Mutating a minibinder against a bacterial NUDIX domain-containing protein

The target is a bacterial NUDIX domain-containing protein.

Target sequence: MEKRTVEKVVAYVVAEGRLLVFIHPLHPEAGLQVPAGTIERNEAPEAAVLRELCEETGLSIFARPEYLGAGLYDMSPFGRAELHQRHFFRVPLLQGAPERWRHLEASGGIAAPEVFEFSWVPITAIPPLAAGQGAFLHAIAILA

Starting binder sequence: GANFRARFRFREKNIGGKKKLVVFVQVDVPELPEVIVPFLFEFPADGEIDYDKVTEEILKEVNKSVEELLKKQ

Predicted complex (target, then binder):
Amino acid sequence: MEKRTVEKVVAYVVAEGRLLVFIHPLHPEAGLQVPAGTIERNEAPEAAVLRELCEETGLSIFARPEYLGAGLYDMSPFGRAELHQRHFFRVPLLQGAPERWRHLEASGGIAAPEVFEFSWVPITAIPPLAAGQGAFLHAIAILA
Amino acid sequence: GANFRARFRFREKNIGGKKKLVVFVQVDVPELPEVIVPFLFEFPADGEIDYDKVTEEILKEVNKSVEELLKKQ
């Protein structure tokens, strides 16, 4: 059985001792998450993480992303023959943001737009993140 | 005009059943070396695309944004 490797980025956006998190209000079973997405063909991981942040959050003023490392996540439990190689970044936010907001991202084609509902959690008390997205949280807790 | 460096990435997407040119722009500002400002732009792509004109329009908007950012410093 052959599995495909998919290159992904995951963003830990931080500000004032807090981590940016979101849910999909139309699909709450997906759990608490952080911004993430697929690295496109011929795209550097640092560019991908910034692009995904623009697309998903609508935020625009960041410090340069800090690379934390990479890890494999097996999508077999979700019925997909894929391995996700996830590149994790710490991304400081350098603008103000609301305590909570929604953002719409066009999903392309004829599918309905995805709805993101963002909020902040203290770095010292981060709830469990879905789908293994918390794999590098240890790397940002020391900096808090 | 403001002093900045812009890196462009062009791609075509279907959004709401229409072809669009989506342009990701990553901007560095020499006066603010730790700051990076990403932008997303969308243009119609259902005909021939004048990339020079698109780039000129983008750079006008980026310049305005960078000037505003620098005023807040």
């Amino acid at each position: 059985m052959e599995k495909r490797t998919v290159e992904k980025v995951v963003a830990y956006v931080v500000a004032e001792g807090r981590l940016l998190v979101f849910i999909h209000p139309l699909h709450p079973e997906a759990g608490l998450q952080v911004p993430a997405g697929t690295i496109e063909r011929n795209e550097a991981p640092e560019a991908a993480v910034l692009r995904e942040l623009c697309e998903e959050t609508g935020l625009s003023i960041f410090a340069r992303p800090e690379y934390l490392g990479a890890g494999l996540y097996d999508m077999s439990p979700f019925g997909r023959a894929e391995l996700h190689q996830r590149h994790f970044f710490r991304v400081p936010l350098l603008q103000g943001a609301p305590e909570r907001w929604r953002h719409l991202e066009a999903s392309g084609g004829i599918a309905a737009p995805e709805v993101f509902e963002f909020s902040w959690v203290p770095i010292t008390a981060i709830p469990p993140l879905a789908a293994g997205q918390g794999a590098f949280l240890h790397a940002i807790a020391i900096l808090a | 005009g403001a002093n900045f460096r812009a890196r462009f990435r062009f791609r075509e997407k279907n959004i709401g059943g229409k072809k669009k040119l989506v342009v990701f722009v990553q901007v560095d500002v020499p006066e603010l070396p730790e700051v990076i400002v990403p932008f997303l732009f969308e243009f119609p792509a259902d005909g021939e695309i004048d990339y020079d004109k698109v780039t000129e329009e983008i750079l006008k908007e980026v310049n305005k944004s960078v000037e505003e950012l620098l005023k807040k410093q």

All structures and effects described here are predicted by a model, and none has been measured in an experiment.

Q: Binder N14, on the first strand, makes a backbone hydrogen bond with target G109. What does N14→E do?

A: Predicted binding is essentially unchanged, and the starting design remains the incumbent, the best so far. The glutamate rests against G109 and keeps the bond, which needs no particular side chain.

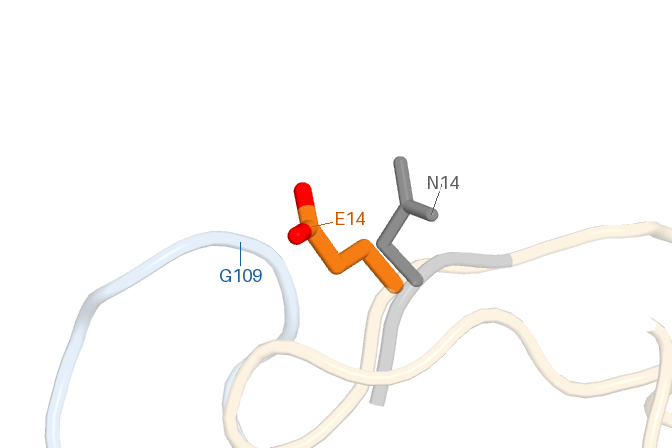
N14→E beside target G109, with the old side chain in gray, the new one in orange and the target in blue. Dashes in these pictures mark polar contacts in a single prediction; the description keeps to bonds found in a majority of the models.

Q: Binder Q26, on the second strand, lies against target L50, while V37, on the third, grazes target S60. How does Q26→L/V37→I fare?

A: Predicted binding is greatly improved, and this mutant becomes the incumbent. L26 contacts target A47 as well as L50, and I37 settles against target S60 and I61. Both plausibly bury more nonpolar surface, though their contributions cannot be separated.

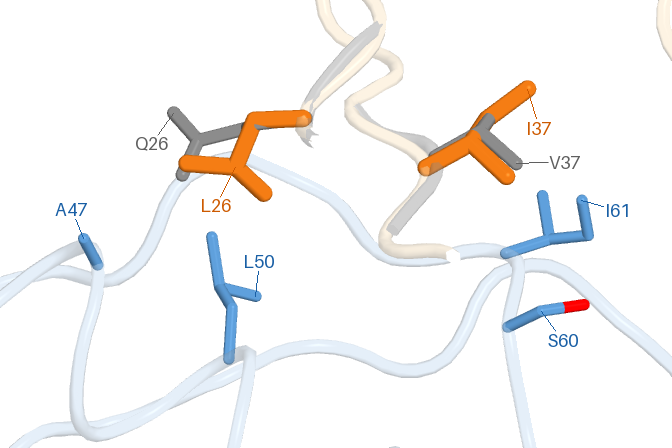
Q26→L/V37→I with target A47, L50, S60 and I61.

Q: Binder I36, on the third strand, touches target L50, F62 and R64 and pairs with the F62 backbone. What follows from I36→Y?

A: It is predicted to weaken binding sharply. The tyrosine keeps the backbone pairing and hydrogen-bonds to R64, but packing against F62 is lost, as is the salt bridge from binder D28 to R64. The ring probably fits this spot poorly.

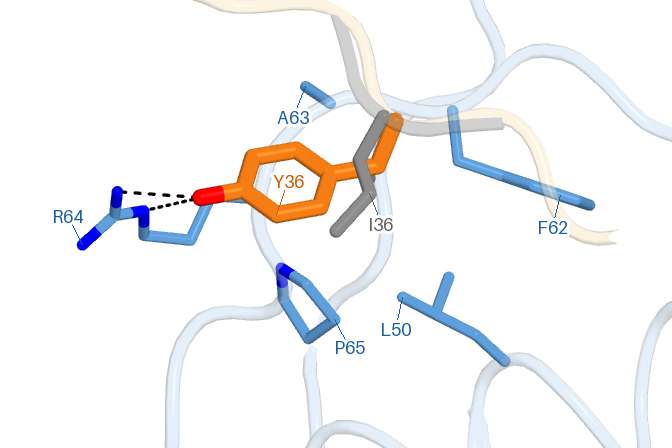
I36→Y with target L50, F62 and R64.

Q: Binder E34, in a loop, bonds backbone to backbone with target R64. Does E34→Y matter?

A: Yes, it is expected to hurt. The bond survives and no contact is added, so the contacts do not explain the loss.

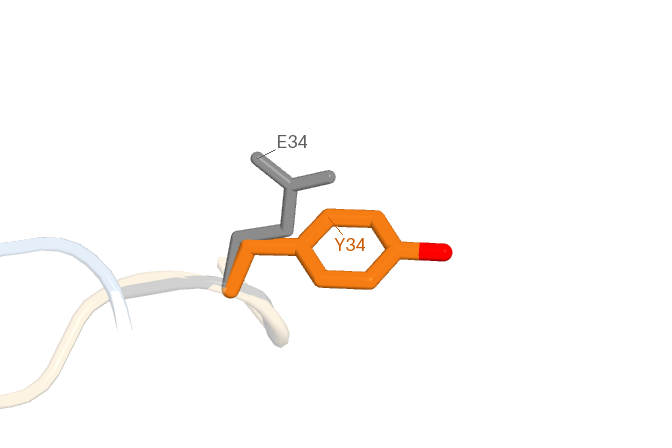
E34→Y, with no target residue near enough to draw.

Q: Binder F24, on the second strand, covers A47, L50 and R51 of a target helix. Binder V35, on the third, only brushes target I61, F62 and L94. What about F24→M/V35→I?

A: Predicted binding is reduced. I35 sits closer against I61 and L94, but M24 misses A47, and binder I36 loses its packing with F62. A flexible methionine may cover the helix less well than a ring, although either mutation could be responsible.

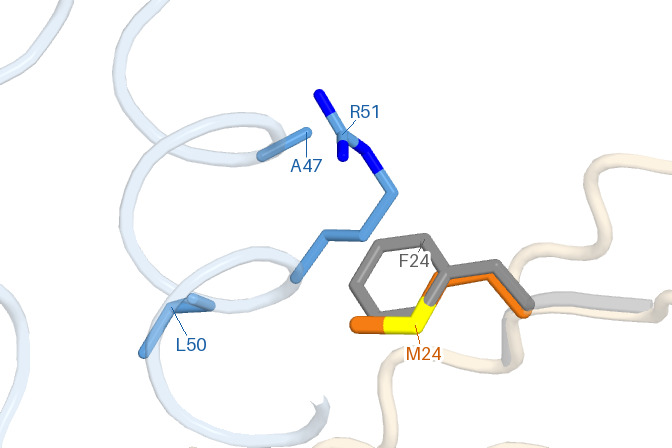
F24→M with target A47, L50 and R51.

Q: What happens with V35→F alone, at that same light contact with target I61, F62 and L94?

A: Predicted binding falls steeply. The mutant cannot be placed on the target with confidence, so there are no new contacts to interpret. The ring may simply be too bulky.

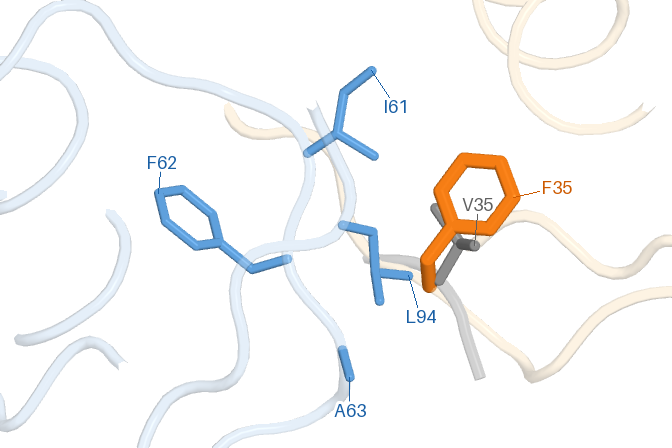
V35→F with target I61, F62 and L94.

Q: Binder F24 rests on target A47, L50 and R51, and binder P33, in a loop, skims target R64. What is the effect of F24→Y/P33→S?

A: The pair is expected to hurt badly. Y24 keeps R51 and hydrogen-bonds to target E55 but leaves A47 and L50, while S33 makes no lasting contact. Lost nonpolar packing and a floppier loop could both contribute.

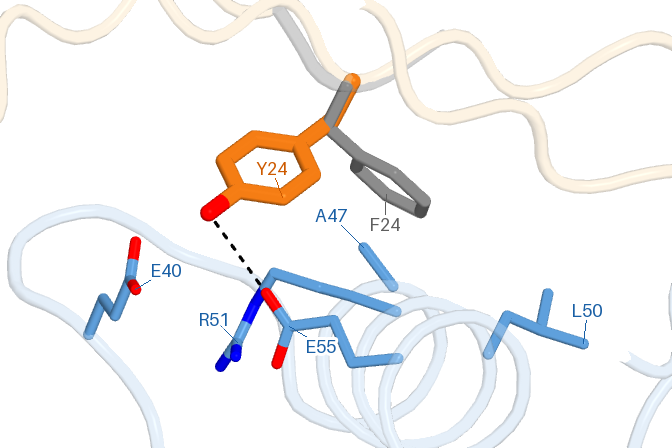
F24→Y with target A47, L50, R51 and E55.

Q: Binder P38, on the third strand, sits against target L50, C54, S60 and F62. How does P38→V compare?

A: It is predicted to strengthen binding, and V38 joins L26 and I37 in the incumbent. Valine keeps the contacts with C54, S60 and F62 and adds a backbone hydrogen bond with S60. Proline has no backbone NH to donate, so replacing it likely extends the pairing between the chains. Elsewhere, binder I15 meets target A106, while binder F24 and I36 lose their packing with A47 and F62, respectively.

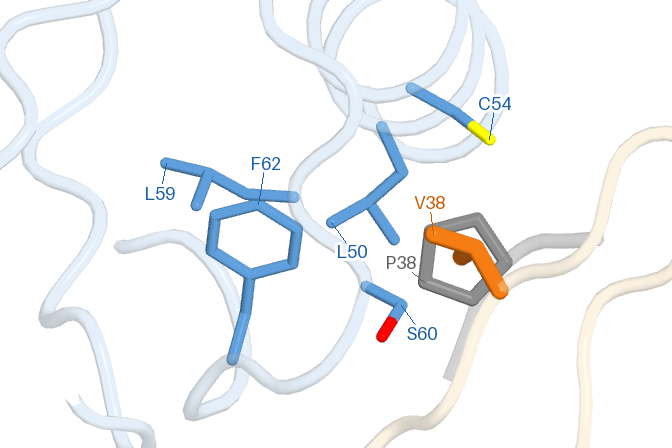
P38→V with target L50, C54, S60 and F62.

Q: Binder R9, on the first strand, forms salt bridges with target E40 and E43 and bonds to the backbone of target R41 and N42. Binder V38 touches target C54, S60 and F62. What does R9→H/V38→Y do?

A: Predicted binding is much reduced. H9 has no stable contact, Y38 loses F62, and the binder shifts, with its R11 and K13 now bridging to E43 and E40. Histidine probably lacks the reach and charge for this acidic loop, but this mutant cannot divide the blame.

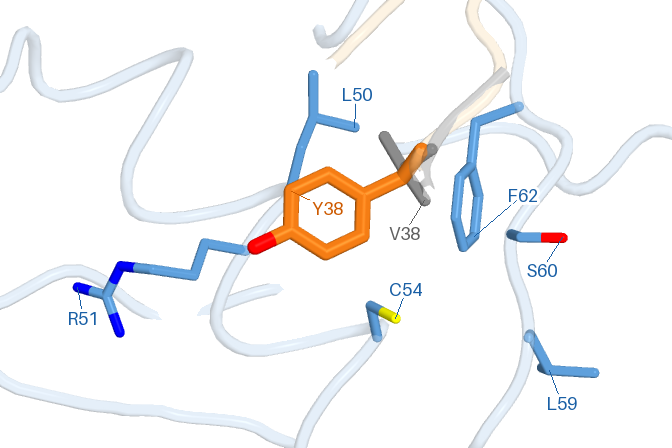
V38→Y with target C54, S60 and F62.

Q: Binder N14 touches and bonds to target G109, and binder V35 lightly meets target I61, F62 and L94. Where does N14→E/V35→A lead?

A: Predicted binding stays about level, and the incumbent stands. E14 loses the bond and only grazes target G108 and G109, while A35 keeps the same faint contacts. Binder P33 and E34 lose their bonds to target R64, but binder V38 and L69 gain contacts with target L50 and I61, which may compensate.

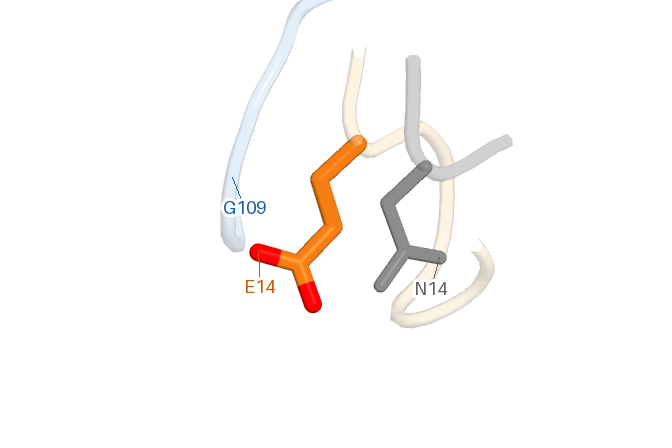
N14→E next to target G109.

Q: Binder F24 now lies on target L50 and R51. What does F24→Y do by itself?

A: It weakens predicted binding. The tyrosine again gives up L50 and bonds to target E55, and binder R11 loses its salt bridge to that glutamate. The new hydrogen bond seems a poor trade for the packing and charge pair it replaces.

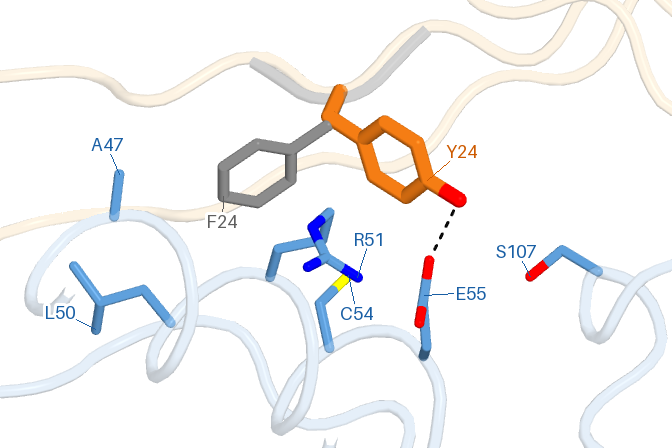
F24→Y with target L50, R51 and E55.

Q: Binder E67, on the helix, has no consistent contact with the target. Does the charge reversal E67→K register?

A: Hardly, as predicted binding is about the same, and the mutation is not kept. K67 finds no partner either. Binder E34 loses its backbone bond to target R64 without evident cost.

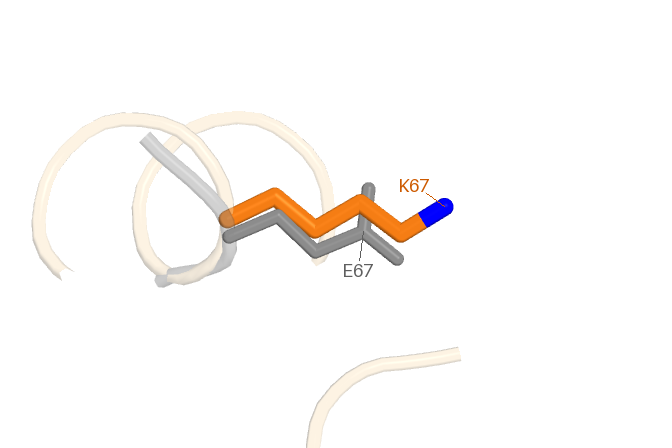
E67→K, with no target residue within drawing range.

Q: Binder N63, on the same helix, also lacks a lasting target contact. What comes of N63→R?

A: Predicted binding is effectively unchanged, so N63 stays. The arginine does not engage the target, presumably because this position lies outside the interface.

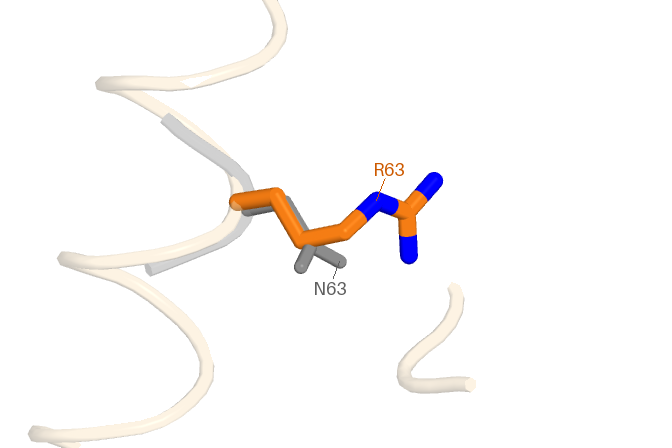
N63→R, with no target residue close enough to show.

Q: Binder V38 contacts target C54, S60 and F62 and pairs with the S60 backbone. How does V38→L do?

A: It is expected neither to help nor to hurt, and the incumbent keeps valine. Leucine retains those interactions and adds target L50, but binder L26 loses target A47, and binder P33 and E34 lose their bonds to target R64. The gains and losses may cancel.

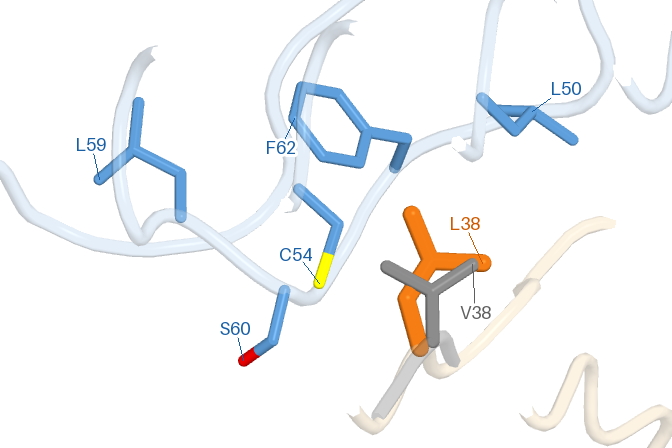
V38→L with target L50, C54, S60 and F62.

Q: Binder I36 lies against target L50 and R64, and binder V38 against target C54, S60 and F62. Both pair with the target backbone. What results from I36→T/V38→D?

A: A large drop in predicted binding follows. Both backbone pairings persist, T36 keeps its neighbours, and each new residue adds a hydrogen bond, yet D38 loses all of valine's packing. A charge on this largely nonpolar patch is a likely cause, though the threonine may share responsibility.

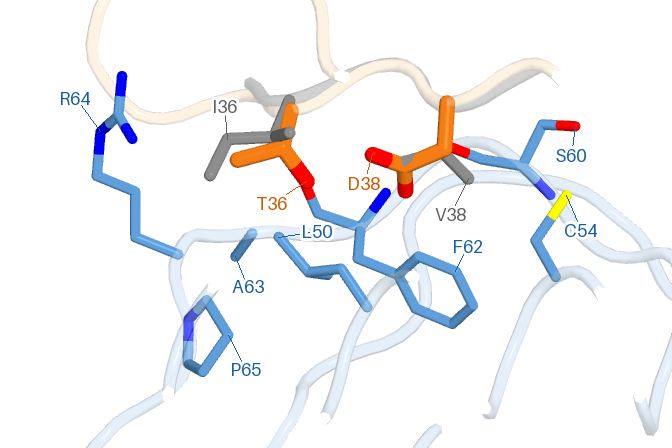
I36→T/V38→D with target L50, C54, S60, F62 and R64.

Q: What does V38→Y do alone, where the binder's valine meets target C54, S60 and F62?

A: It is predicted to weaken binding greatly, even with binder R9 present. Y38 keeps the S60 bond but loses F62, the binder shifts, and R9 loses its links to target E40 and R41. The large ring appears to push the binder out of position.

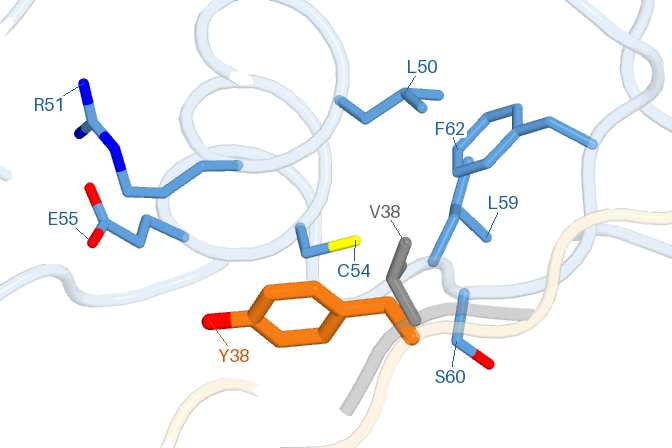
V38→Y among target L50, C54, S60 and F62.

Q: And what of V38→H, against the same target C54, S60 and F62?

A: Predicted binding is severely reduced, and no reliable bound arrangement emerges. A polar ring probably suits this site poorly, but there are no contacts to confirm that.

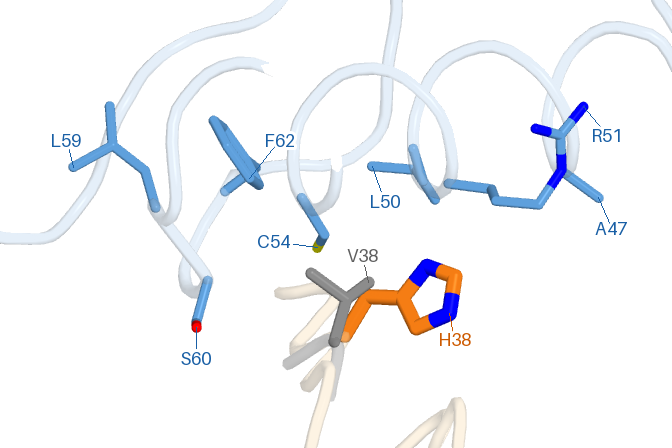
V38→H with target L50, C54, S60 and F62.

The best design overall is Q26→L/V37→I/P38→V, which has a confidently modelled interface and is predicted to bind far better than the start.

Final binder sequence: GANFRARFRFREKNIGGKKKLVVFVLVDVPELPEVIIVFLFEFPADGEIDYDKVTEEILKEVNKSVEELLKKQ

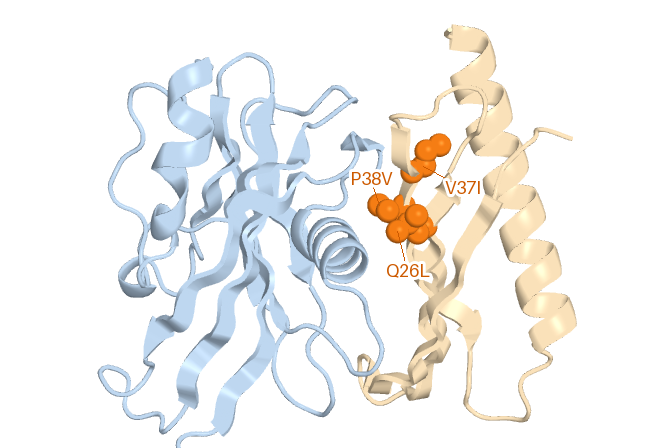
The final complex, with the target in pale blue, the binder in pale orange and the side chains that differ from the start as orange spheres.

The predictions favor a binder whose third strand pairs with the backbone of target S60 and F62 and carries aliphatic side chains. Isoleucine suits binder position 36, where tyrosine does badly. Position 38 prefers valine or leucine, which offer both a backbone NH and moderate nonpolar bulk. Over the target helix around L50, the favored binder residues are F24 and L26, the latter supported only together with I37.

Around this core, the favored design keeps binder R9 and R11 against target E40, E43 and E55, and binder D28 against target R64. Binder positions 14, 63 and 67 tolerate the mutations tried. The predictions argue against tyrosine at binder 24 or 34, phenylalanine at 35, and proline, aromatic rings or probably a negative charge at 38. On this surface, an extra side-chain hydrogen bond is not expected to repay lost nonpolar packing.